Side-chain edits in a nanobody designed against a bacterial DUF6314 protein

The starting design was a nanobody of 113 residues, modeled with its CDR2 lying against the strands of a bacterial DUF6314 domain-containing protein. Both chains are numbered sequentially, without an antibody numbering scheme. All structures and binding outcomes described here were computed, and none was tested by experiment.

Target: MSGQWHLARQIHDHLTGQQGTLTGTASFTENAPANMHWHEHGTLSIGTYEGEAWRDYRVIQADDGMTRITFDDGCPFFDLPNSLGRADIDHSCPPDRYIGTITVLSDNQWQLDWTIRGPRKNLTIGTVYTREP

Starting nanobody: DVQLVESGGGLVQPGGSLRLSCAASESISNLPLLAWYRQGPGEQRELVAVIFFFGLLLYADSVKGRFTISRDNAKNMVYLLMSNLRPEDTAVYYCNRGSRAPWGQGTQVTVSS

Folding the sequences together gives this model.
């Protein structure tokens, strides 16, 4: 099955001083032509908490050459143009702002970094995706 | 598993252009990445170019600015447009979903005057 990735995520909550990790898998499966489901599942460990966590997105290849990422319910998240090795994201979800970078490291590895800031949030999240054999 | 078959290789003069094609046996829209590799005489296989389903591209430094990878999901095709070819580009070129067996037969590109 292609499209399966190991993920290793580090979370820094700068308001509480807590640091956490999530390890798990990410999978990409076709829902329809030019439409994929992006599912992540893993074990979150932050402070004394340890438990399962999951997230779902949709990945849509649009006719204008953009790749659109939405939440599972179809609500917009961010868009990616074609670009060399790196794409920057600046998404406003008031009152919060999401600043992100997607970076291709090799044919086996890519990285997604977020800085999320708002009145009650100051998070840095780094995730490395490594292709499963 | 997706079967990938390379074609379009040939003999070209230095400075010439060539387009390699990679035909997939099934939909490539599910694949998180597709890539071109090459192996010269007595050399290890090396990455040439990658295209991710996000539209992000990666090129080896030796081909950056000269080669262009692209994909056509409707036709289940991946392409490598090679421009300003040099003798050092002489190799068997392979299309793959990220250095995973099985490898195809490849397509030979020879750059010689």
């Amino acid at each position: 099955m292609s499209g399966q990735w190991h993920l290793a995520r580090q979370i820094h909550d700068h308001l509480t001083g807590q640091q956490g990790t999530l390890t798990g898998t990410a999978s990409f499966t076709e829902n329809a032509p030019a439409n994929m489901h992006w599912h992540e599942h893993g074990t979150l460990s932050i402070g004394t908490y340890e438990g399962e966590a999951w997230r779902d997105y949709r990945v849509i290849q649009a006719d204008d050459g953009m790749t659109r990422i939405t939440f599972d319910d179809g609500c917009p998240f961010f868009d990616l143009p074609n670009s060399l090795g790196r794409a920057d994201i600046d998404h406003s979800c008031p009152p919060d702002r999401y600043i992100g970078t997607i970076t291709v490291l090799s044919d086996n590895q890519w990285q997604l970094d977020w800085t999320i800031r708002g009145p009650r949030k100051n998070l840095t999240i780094g995730t490395v995706y490594t292709r499963e054999p | 598993d997706v079967q990938l078959v390379e074609s379009g290789g040939g003999l070209v003069q230095p400075g010439g252009s060539l387009r390699l094609s990679c035909a997939a046996s099934e939909s490539i829209s599910n694949l998180p990445l597709l890539a071109w590799y090459r192996q010269g005489p007595g050399e290890q296989r090396e990455l040439v170019a990658v295209i991710f389903f996000f539209g992000l591209l990666l090129y080896a430094d030796s081909v950056k600015g000269r080669f262009t990878i692209s994909r056509d999901n409707a036709k289940n095709m991946v392409y490598l447009l090679m421009s300003n070819l040099r003798p050092e580009d002489t190799a068997v070129y392979y299309c793959n979903r990220g250095s995973r067996a099985p490898w195809g037969q490849g397509t030979q590109v020879t750059v010689s005057s």

In CDR2, F52, F53, F54 and L56 lay against a largely hydrophobic surface that included target F28, M36, V59, I102, V104 and W110, while the backbone of G55 and L57 hydrogen-bonded to the target loop around S83. CDR1 met target E30, and CDR3 reached target R131 and E132. Framework Y37 and CDR3 S99 formed hydrogen bonds with target D107. Each mutant was made from the running best, initially this design.

Benchmarked against the running best, the R100N mutant ranked lower for predicted binding. In CDR3, R100 had hydrogen-bonded to the backbone of target E132 while sitting near the like charge of target R131. Asparagine removed that charge but may have been too short to keep the bond, although the mutant gave no reliable pose in which to check.

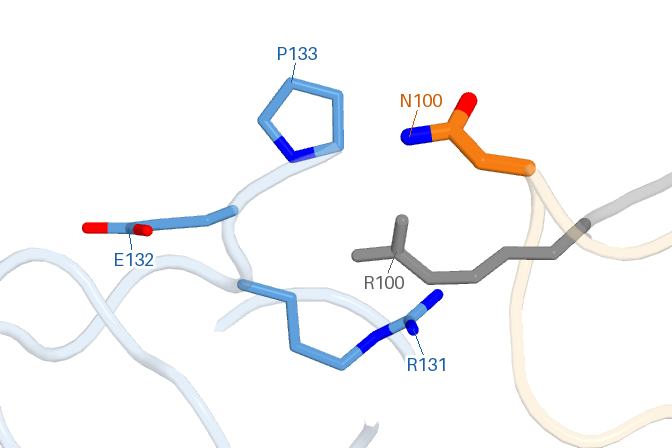
R100N overlaid on the earlier pose near target R131, E132 and P133, with the old side chain gray, the new one orange and target residues blue. The close-ups each come from a single predicted structure, whose polar contacts are dashed; a bond that most other predictions lack is treated as absent in the text.

In the N30R mutant, predicted recognition of the target improved. N30 of CDR1 had packed against target E30; arginine kept that contact and also reached target M1. Its length, and a positive charge near the glutamate, plausibly helped. This mutant became the running best.

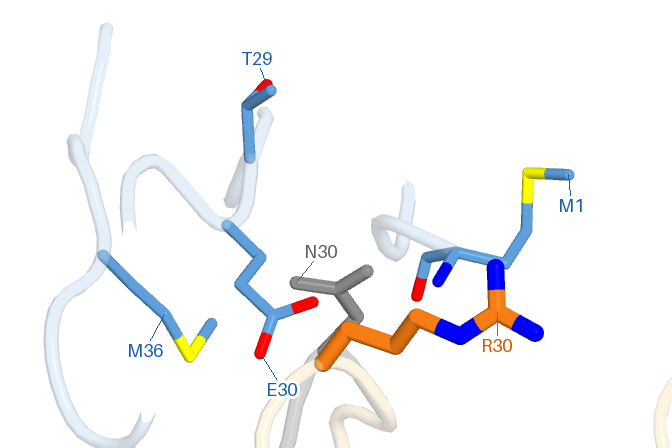
N30R beside target M1, T29, E30 and M36.

The binder with L57A was expected to bind about as avidly as the running best. L57 of CDR2 had paired its backbone with target S83 and G85. The mutant adopted a different pose, in which the A57 backbone bonded to target T67. The tie thus compared different arrangements and said little about leucine's role in the original one. The edit was not kept.

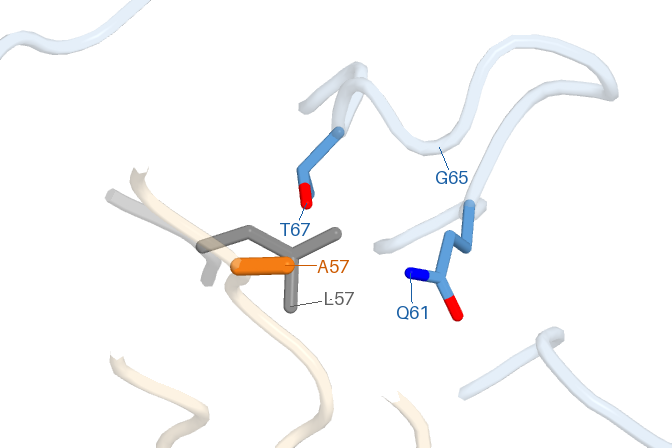
L57A with the old binder overlaid on the new pose, near target Q61, G65 and T67.

Upon G55L, the complex was predicted to form far less readily. G55 of CDR2 had only grazed target T67, P81, N82 and S83. No convincing pose emerged with leucine, whose bulky, nonpolar side chain probably suited this close and rather polar site poorly.

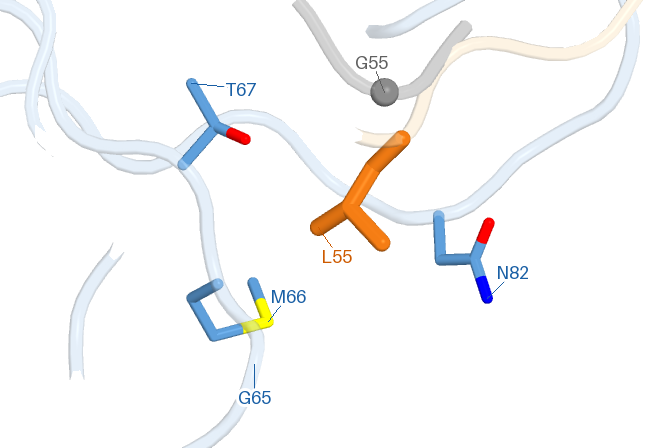
G55L beside target G65, M66, T67 and N82.

With R97L, predicted binding went down sharply. R97 of CDR3 had made only glancing contact with target M1 and R131, and the mutant could not be placed with confidence. Such light contacts did not explain so large a loss.

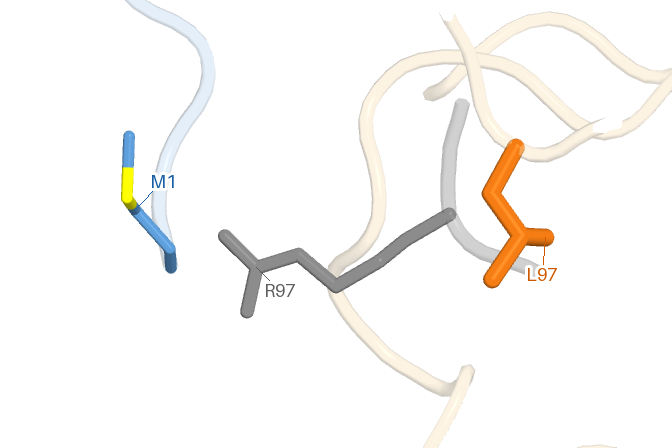
R97L near target M1.

By the model's reckoning, the F53V mutant was a far weaker binder than the running best. F53 of CDR2 had packed against target F28, M36 and V59, with its backbone bonded to target Q61. Valine is also hydrophobic, but was probably too small to span this patch, and the pose became uncertain.

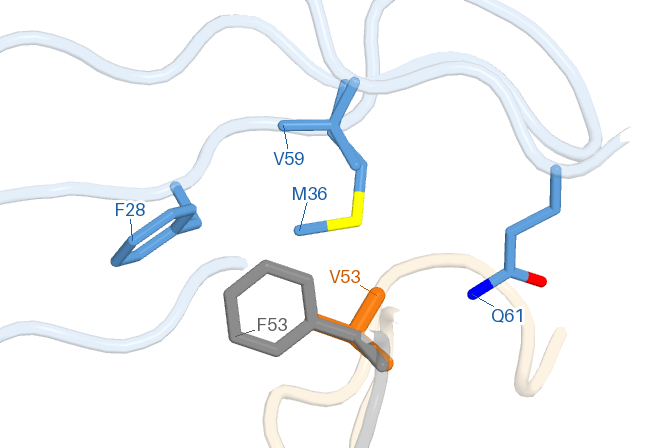
F53V overlaid on the earlier pose beside target F28, M36, V59 and Q61.

Set against the running best, the L57Q mutant ranked lower for predicted binding and had no dependable pose. Glutamine could in principle have kept the backbone bonds from L57 to target S83 and G85, so those contacts did not explain the decline. Together with the alanine result, it tentatively suggested a preference for nonpolar side chains here.

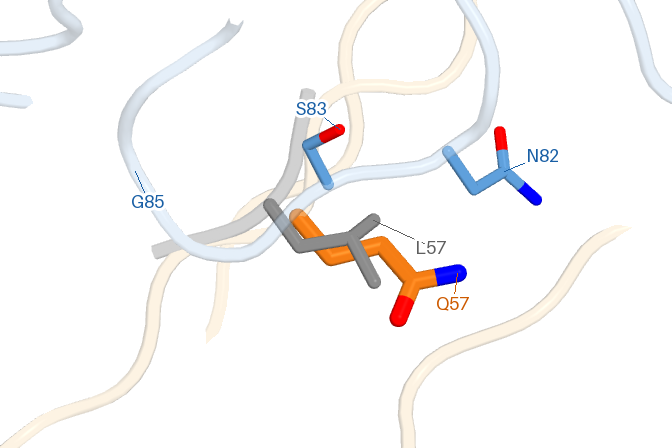
L57Q overlaid on the earlier pose beside target N82, S83 and G85.

In the F54Y mutant, predicted recognition was far poorer. In the running best, F54 of CDR2 sat among target W38, I69, L80 and W110. Tyrosine adds only a hydroxyl, but burying one in so nonpolar a pocket can cost both space and hydration. This may be why no clear pose was found.

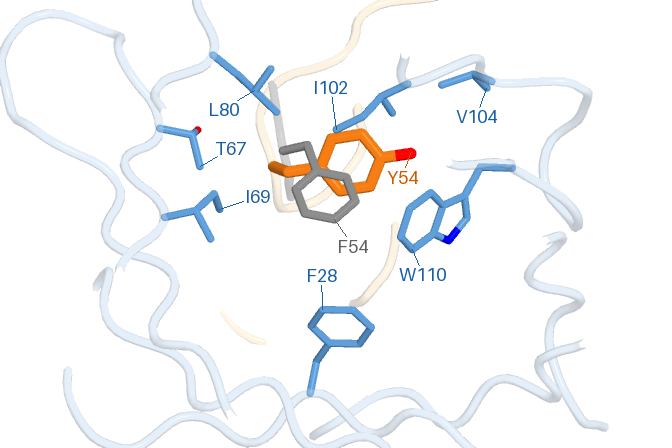
F54Y overlaid on the earlier pose among target F28, T67, I69, L80, I102, V104 and W110.

The binder with R30M was expected to bind less avidly than the running best. R30 had rested against target M1 and E30, whereas methionine yielded no trustworthy pose. Because methionine is also long and flexible, the result pointed to a role for arginine's charged tip.

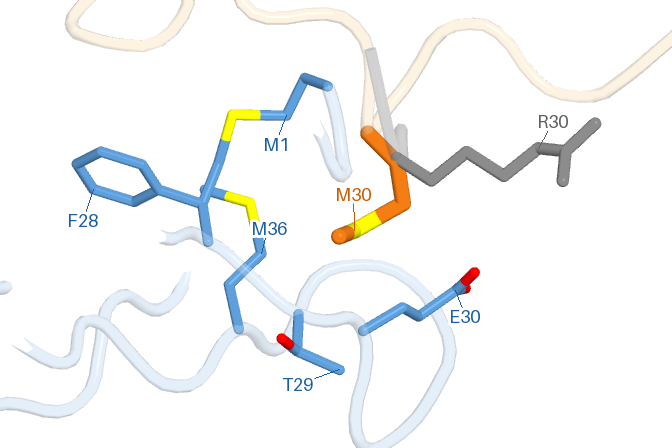
R30M beside target M1, F28, T29, E30 and M36.

Upon F52S, the modeled complex formed far less readily. The ring of F52, in CDR2, had packed against target W5, V104 and W110. Small, polar serine presumably left this hydrophobic surface uncovered, and the binder's position was no longer well defined.

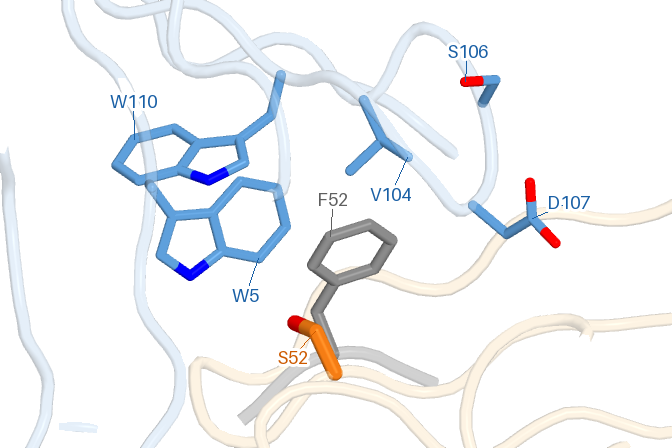
F52S overlaid on the earlier pose beside target W5, V104, S106, D107 and W110.

For L58R, predicted binding went down. L58 of CDR2 had lain against target V104 and S106. The mutant's pose was unresolved, but a long, charged side chain was probably a poorer partner for the valine than leucine had been.

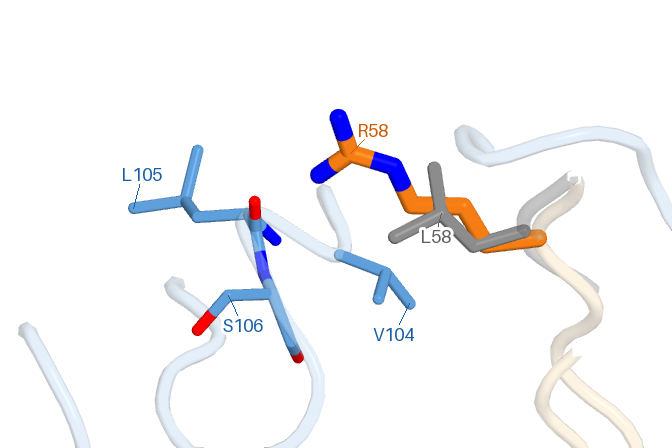
L58R overlaid on the earlier pose beside target V104, L105 and S106.

In the model's estimate, the F54L mutant was about as good a binder as the running best. Leucine kept the packing against target W110, though not that against W38, I69 and L80. Alongside F54Y, this suggested that nonpolar character mattered more here than an aromatic ring. The running best retained F54.

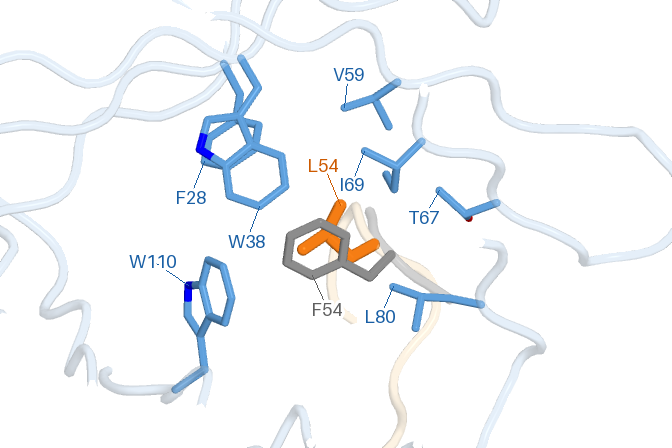
F54L among target F28, W38, V59, T67, I69, L80 and W110.

Compared with the running best, the R30Y mutant ranked lower for predicted binding. The contacts of R30 with target M1 and E30 gave way to an uncertain pose. Asparagine, methionine and tyrosine had all fallen short of arginine, consistent with a preference for positive charge near the target glutamate.

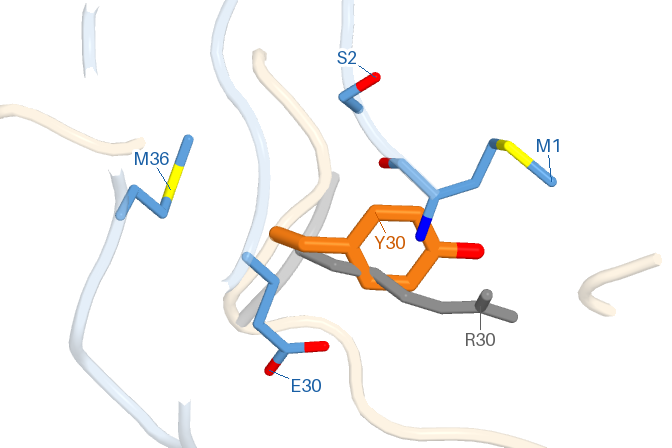
R30Y overlaid on the earlier pose beside target M1, S2, E30 and M36.

In the L31I mutant, predicted recognition about equaled that of the running best. L31 of CDR1 had just brushed target M1, and isoleucine made no consistent target contact, although elsewhere binder L57 gained packing against target L84. A conservative swap at the edge of the interface apparently mattered little, and it was not carried forward.

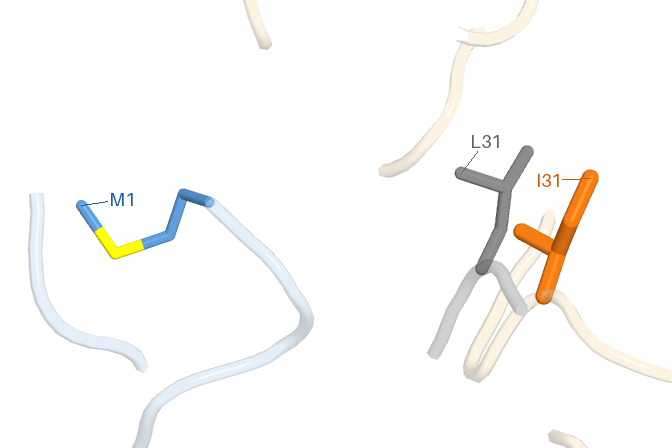
L31I near target M1.

The binder with R97V was expected to bind far less avidly than the running best. As with leucine, no secure pose emerged, and the faint contacts of R97 with target M1 and R131 did not account for the loss. Arginine may have supported the shape of CDR3 in a way that neither hydrophobic residue could.

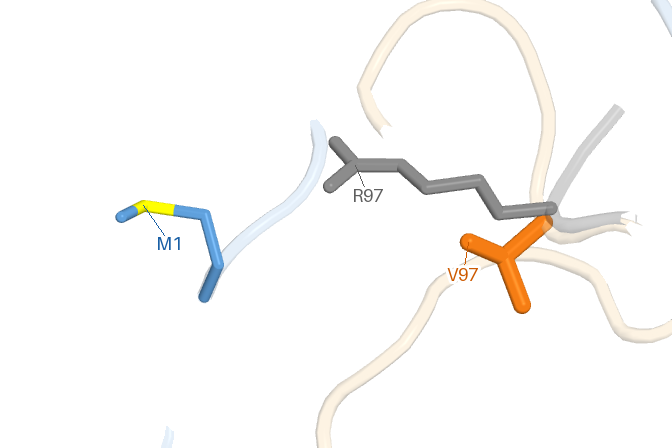
R97V near target M1.

Upon G55S, the complex was predicted to form far more readily. Where glycine had made only light contact, serine packed against target M66 and N82, and its hydroxyl hydrogen-bonded to the side chain of target T67 and the backbone of T67 and L80. Its own backbone bonded to target T67 and S83. Unlike leucine, serine was apparently small enough to fit and polar enough to satisfy these groups.

The pose also shifted. Binder S29 gained packing against target E30 and P33, and binder R30 against target T29. Binder F53 lost its backbone bond to target Q61, while binder F54 left target L80 and W110. This mutant became the running best.

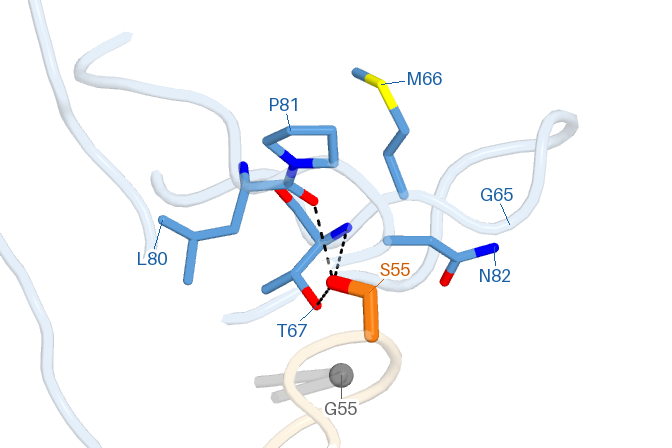
G55S among target G65, M66, T67, L80, P81 and N82.

The best design overall was N30R+G55S, which had a confidently modeled interface and was predicted to bind far better than the starting design.

Final nanobody: DVQLVESGGGLVQPGGSLRLSCAASESISRLPLLAWYRQGPGEQRELVAVIFFFSLLLYADSVKGRFTISRDNAKNMVYLLMSNLRPEDTAVYYCNRGSRAPWGQGTQVTVSS

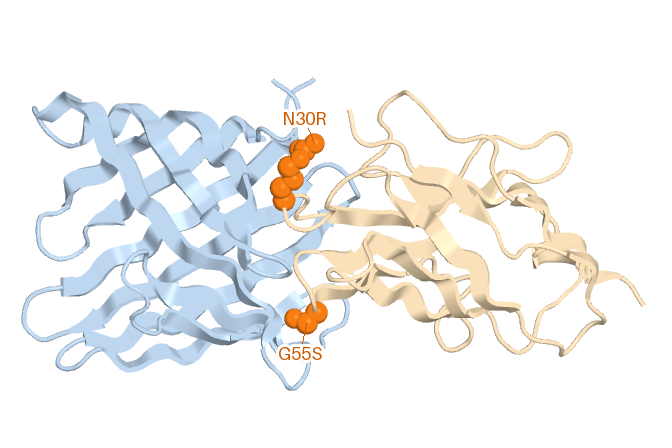
The final complex, with the target pale blue, the binder pale orange and the side chains that differ from the start shown as orange spheres.

For this target, the predictions favored a hydrophobic CDR2 secured by hydrogen bonds. Large nonpolar side chains suited binder position 52, against target V104 and W110, and position 53, against target F28, W38, V59 and I69 in the final pose. Position 54 accepted phenylalanine or leucine, though these were compared before the shift brought it against target M36, V59 and Q61. Position 55 favored serine, a small hydrogen-bonding residue, beside target T67 and L80. Arginine was preferred at position 30 near target E30, and at positions 97 and 100 in CDR3. The packing of binder L56, and the bonds from binder Y37 and S99 to target D107, appeared in both the starting and final models but were never probed by edits.

The predictions argued against small side chains at binder positions 52 and 53, tyrosine at 54, a bulky nonpolar residue at 55, glutamine at 57 and arginine at 58. They also disfavored a hydrophobic replacement for R97, even though that residue seemed hardly to touch the target when it was edited.